Q: The target is a glutathione S-transferase from rosids: MYDSLRKTWTTKGEEQEAAKKEFFEVLKTLEGQLGDKPFFGGDNFGYVDLSLIPFYCWFYTYETCGKFNVEAECPKFIAWVKRCLQRETVAKALPDGKKVFEFVSVMRTNLGLE
The starting minibinder is: PSLDEILEAALNDDSAFDLVAERLREFEANPPSFGDMERVHDWIRLKIAYYELPERIYAELHQ

The predicted pose of the binder on its target:
């Protein structure tokens, strides 16, 4: 998953489009695994939720660089993110997505992508 | 023990708290760049586990 996510903001053209497709395929698979459960751990936040929620800190970057909307494509996944963020422990642990984007913007300039 | 083992234990058992705190201090002393997704992902997991344990202990003491 890291490689496809990284490629969404570090590449252009066909490589970027392939990375976006892989990203959404992964999210759609996760939505299926979540099903009607509030968390991947069932009724309670568990280890799988802990291992997945950090990826959200890059979503602003993905949407901005890739010009797409994750909530439009994967609304159940975003609903799960919002449930996780209602936990104060999660909310205060995740870095600000716009701050992450500011860093990525410098890196994209160094790679000649912007 | 591996970071994954520490983190999984920390969500279910307070015995891992000192290990979580130690690993978190290492990250705080030398924070990864946001481009190092693997280390940032680990850092965020450690923060959540670190924050969750005190709340779980509080709940157990007042049940």

A: All structures and changes in binding discussed here are predictions, not measurements.

Q: True or false: E52D+P54G weakens the starting design's binding.

A: False: predicted binding is far stronger, and this candidate becomes the current lead. In binder helix 3, the shorter D52 keeps the salt bridge to target R87 and the hydrogen bond to T89, which binder E55 now also touches. Binder position 54 has no steady contact before or after. The contacts hardly explain so large a gain, and neither replacement can be credited alone.

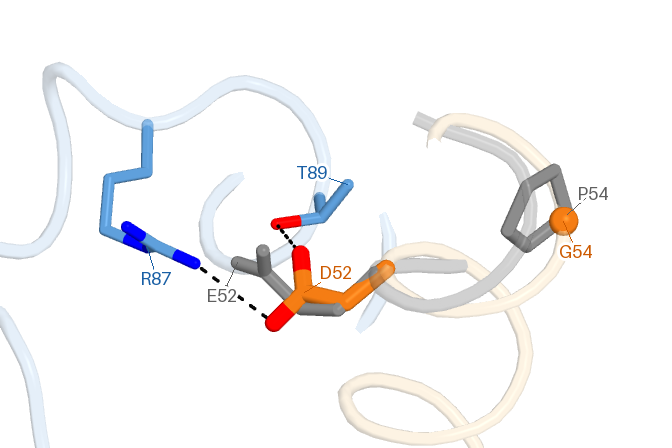
E52D+P54G near target R87 and T89, with old side chains gray, new ones orange and target residues blue. Dashes in these pictures mark polar contacts in a single prediction; the text follows the consensus of the predictions, so the two can differ.

Q: Is binding enhanced by L7F+D52M?

A: No, it is predicted to be greatly diminished, with no reliable placement of the binder. Methionine cannot reproduce the salt bridge to target R87, while phenylalanine adds bulk where helix 1 meets target L50. Either could be responsible.

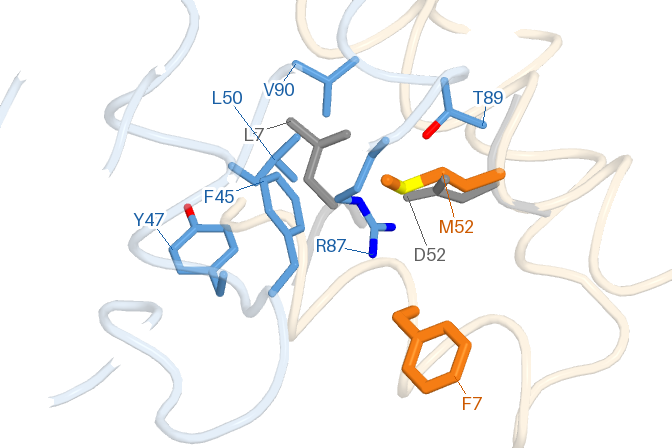
L7F+D52M laid onto the current lead's pose, near target L50, R87 and T89.

Q: Would E38K+I48L help or hurt?

A: Hurt, by prediction. Binder K38 still touches target Y2 but loses the salt bridge to R6. Binder L48 meets target L50, V90 and A93 just as isoleucine does, so any cost there may lie in its different branching.

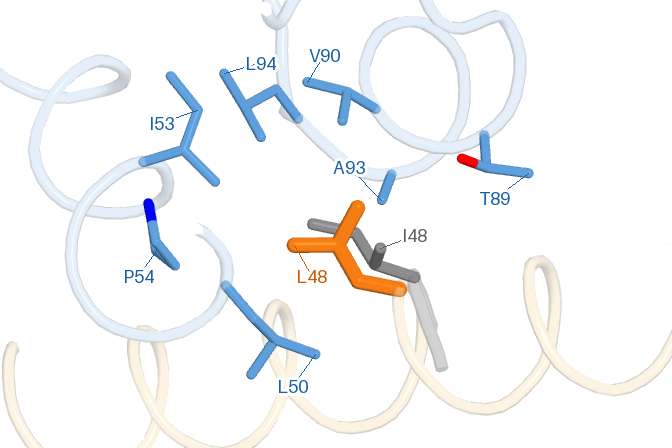
I48L among target L50, V90 and A93.

Q: Is E38A+I44V expected to keep, gain or lose binding?

A: Likely to keep it, so the current lead stays. Binder A38 only grazes target Y2 and gives up the R6 salt bridge, which therefore seems dispensable. Binder V44 loses target C57 but retains P54, A93, L94 and P95.

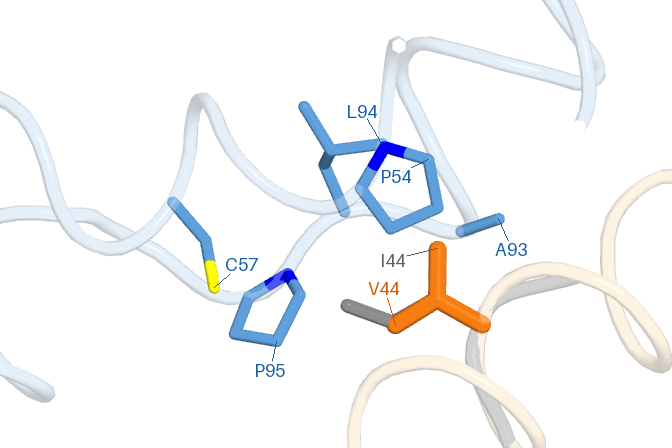
I44V beside target P54, C57, A93, L94 and P95.

Q: Should E8G+R45P be considered a downgrade?

A: Yes, a large predicted downgrade. Both replacements loosen the hold on target Y47: binder G8 scarcely reaches it, and P45 loses arginine's hydrogen bond. Glycine and proline also tend to destabilize helices.

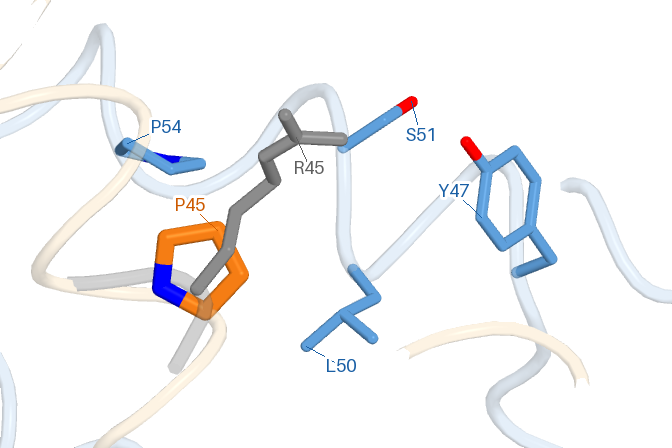
R45P near target Y47, L50, S51 and P54.

Q: True or false: H41F+E55P makes the binder weaker.

A: True, much weaker in the prediction. Binder F41 keeps histidine's neighbors but cannot form its hydrogen bonds to target Y2 and the S51 backbone. Binder P55 loses target T89 and may distort helix 3.

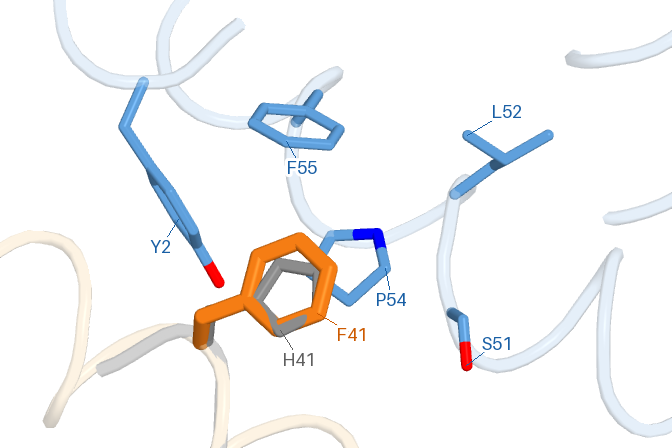
H41F among target Y2, S51, P54 and F55.

Q: Does I44R+R45I enhance binding?

A: No, computed binding falls sharply. Binder R44 brings a charge against the largely nonpolar target P54, L94 and P95, while I45 forfeits the hydrogen bond to target Y47. These neighboring sites seem to need different chemistry.

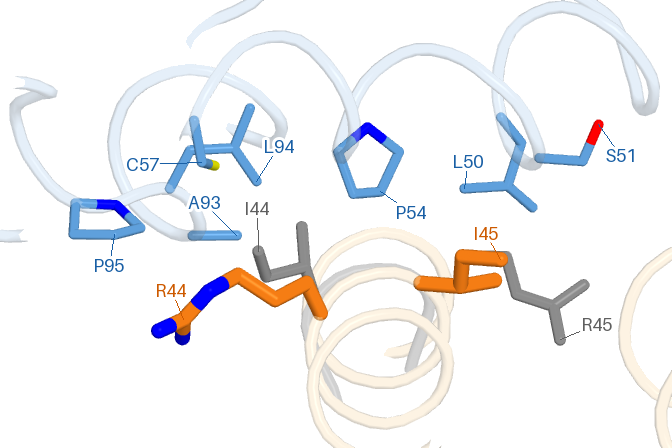
I44R+R45I near target L50, S51, P54, L94 and P95.

Q: Does R45L+I48Y help or hurt?

A: It is predicted to hurt badly. Binder L45 retains only target L50. Binder Y48 reaches target F45 and T89 and hydrogen-bonds to R87, but leaves A93. Binder H41 also loses its bond to target Y2, suggesting a wider disturbance.

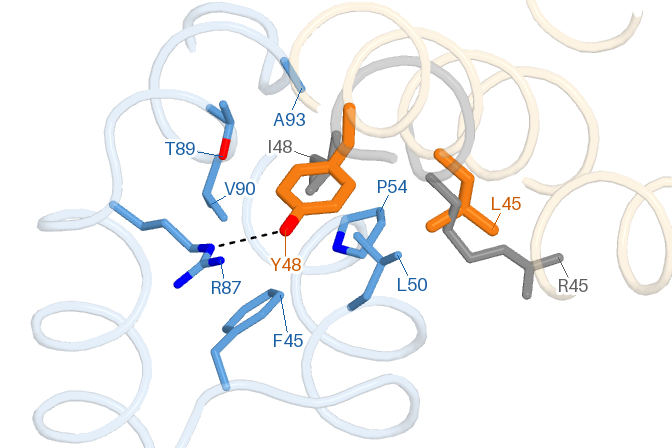
R45L+I48Y near target F45, L50, R87 and A93.

Q: Should F34Y+M37Y keep, gain or lose binding?

A: It is expected to keep it. In the loop, binder Y34 stays against target P95, V100 and F103 but loses a backbone hydrogen bond to W58. In helix 3, Y37 keeps methionine's contacts except target L5. That spot, lined by target Y2, W9 and W58, apparently accepts another aromatic ring.

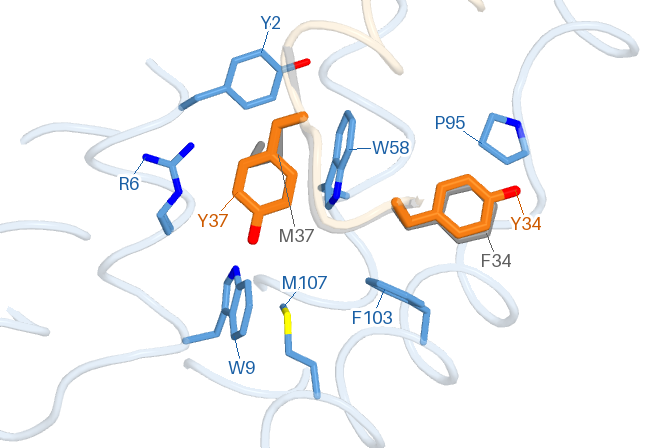
F34Y+M37Y near target Y2, W9, W58, P95 and F103.

Q: Is I48F+E55I a downgrade from the current lead?

A: Yes, a steep one in the model. Binder F48 trades target A93 for F45, R87 and T89, while binder D52 loses its hydrogen bond to T89 and I55 hardly reaches that residue. The ring may crowd out these polar contacts.

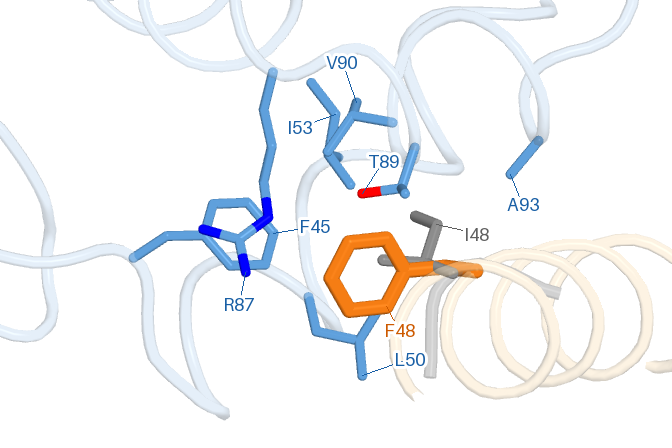
I48F among target F45, R87, T89 and A93.

Q: True or false: M37D+I48F weakens binding.

A: True: predicted binding is far weaker, and the binder shifts position. Its D37 gains a salt bridge to target R6 but loses L5 and W9, and F48 again leaves target A93. A charge pair may be poor compensation for lost nonpolar contact, though the ring could also be to blame.

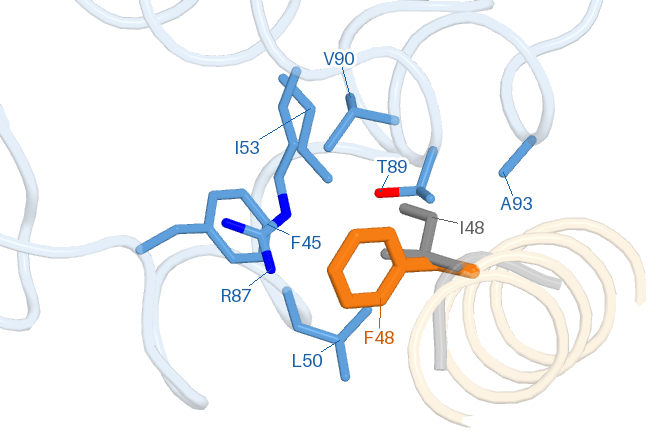
I48F near target L50, R87, V90 and A93.

Q: Is binding enhanced by F34Y+I44S?

A: No, it is essentially unaltered in the prediction. Binder Y34 adds target K99 but loses the backbone bond to W58, while S44 touches only target P54. Isoleucine's broad contact thus appears unnecessary, at least alongside Y34.

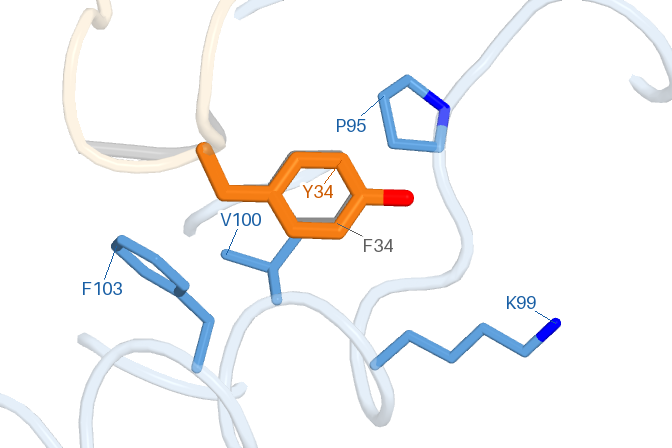
F34Y beside target P95, K99, V100 and F103.

Q: Would E38Q+I48Y help or hurt the interaction?

A: The model says hurt. Binder Q38 keeps target Y2 without the R6 salt bridge, a loss tolerated with alanine. That points toward binder Y48, which again bonds to target R87 and leaves A93, while binder D52 loses its hold on target T89.

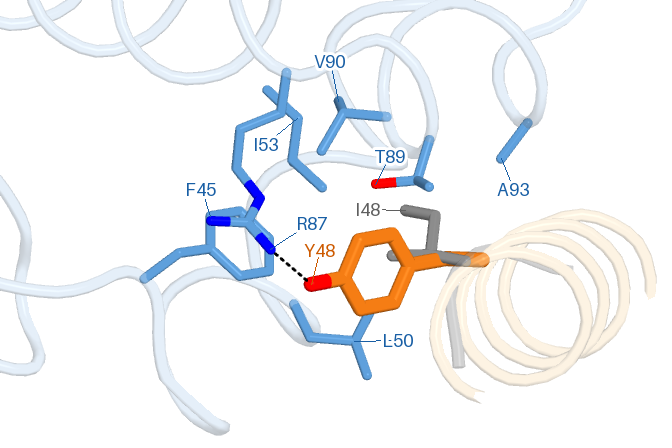
I48Y among target F45, R87, T89 and A93.

Q: Will R45E+I48L keep, gain or lose binding?

A: It is likely to lose a great deal. Binder L48 preserves isoleucine's contacts, but E45 loses target S51 and the hydrogen bond to Y47. The drop exceeds that of E38K+I48L, suggesting that the arginine matters.

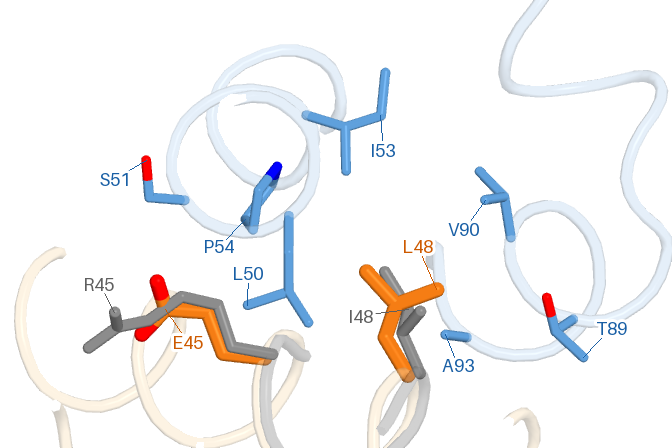
R45E+I48L near target L50, S51, V90 and A93.

Q: Does F34L+W43Y count as a downgrade?

A: No, it is a predicted upgrade and becomes the current lead. Binder L34 keeps only target F103, and position 43 has no steady contact either way. Meanwhile, binder H41 gains a hydrogen bond to target W58 and loses the one to S51, and binder K47 bonds to the target's A93 backbone. Helix 3 may settle better, but which replacement is responsible is unresolved.

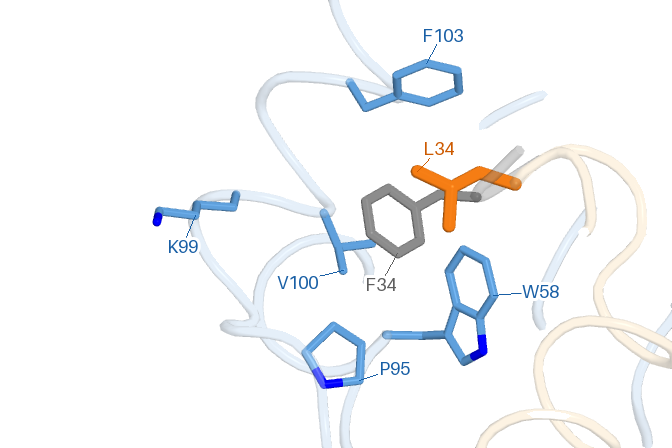
F34L near target W58, P95, V100 and F103.

Q: True or false: A9I+V40H weakens this new lead.

A: True, predicted binding weakens. Binder position 9 makes no steady contact with either side chain. Valine at 40 rests against target W58, whereas H40 only brushes P95, and binder M37 loses target W9. The larger, more polar histidine may fit poorly here.

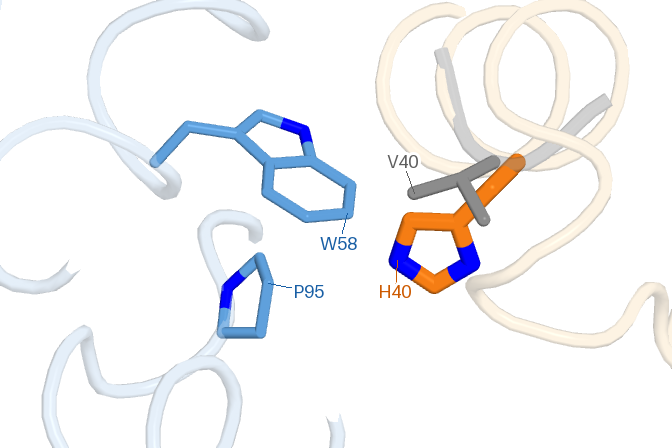
V40H near target W58 and P95.

Q: Does I44E+K47L enhance binding?

A: No, predicted binding drops steeply, and the model cannot place the binder with confidence. Glutamate would bring a charge to the nonpolar patch around target P54 and P95. Leucine at 47 lacks the amino group that lets lysine bond to the target's A93 backbone.

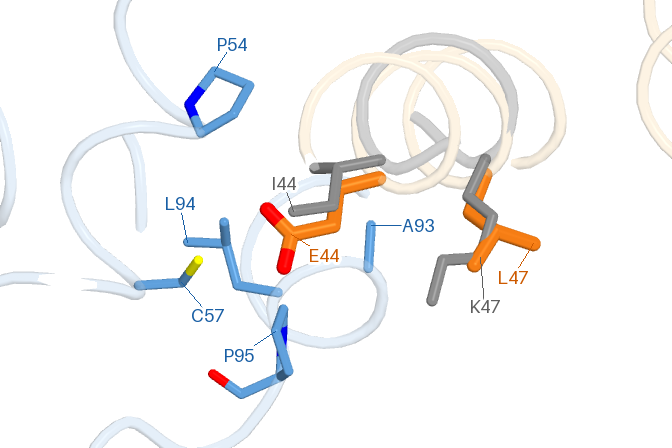
I44E+K47L laid onto the current lead's pose, near target P54, A93 and P95.

Q: Would E8K+L11F help or hurt?

A: Neither, really, by prediction. Binder K8 touches target Y47 as glutamate does, so the charge seems unimportant. Binder F11 adds target F45 and L50 to G46 and Y47, while binder H41 loses its bond to target W58. The broader contact brings no net gain.

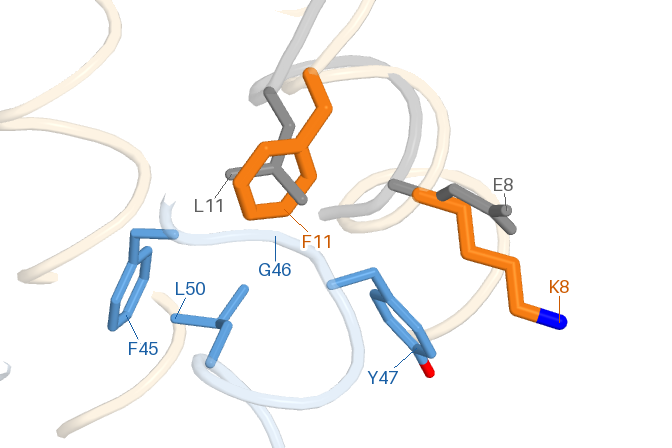
E8K+L11F near target F45, G46, Y47 and L50.

Q: Which design is best overall?

A: The one carrying F34L+W43Y+E52D+P54G, which has a confidently modelled interface and is predicted to bind far better than the start: PSLDEILEAALNDDSAFDLVAERLREFEANPPSLGDMERVHDYIRLKIAYYDLGERIYAELHQ

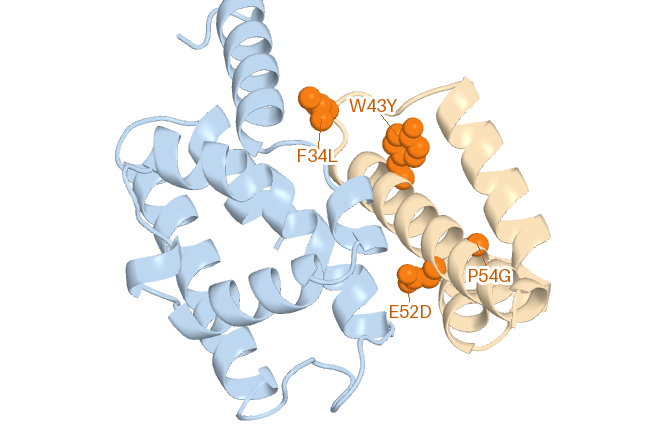
The final complex, target pale blue and binder pale orange, with side chains that differ from the start as orange spheres.

Q: What does this target want from a binder?

A: The predictions favor an interface carried by helix 3, with helix 1 covering target Y47 and L50. Because the replacements come in pairs, each preference is an inference.

The clearest are for binder R45, hydrogen-bonding to target Y47 and S51, and I48, against target L50, V90 and A93. Every candidate that replaces either fares worse. The predictions also favor aspartate at binder 52 for target R87 and T89, histidine at 41 between target Y2 and W58, valine at 40 against W58, and lysine at 47 for the A93 backbone.

There is more freedom elsewhere in the binder. Position 44 accepts isoleucine, valine or serine, 37 methionine or tyrosine, and 11 leucine or phenylalanine. Position 34 has leucine in the best design but tolerates aromatics.

The predictions argue against charges at binder 37 or 44, rings at 48 and proline in helix 3. They favor keeping the fit and hydrogen bonds of that helix over simply adding contacts.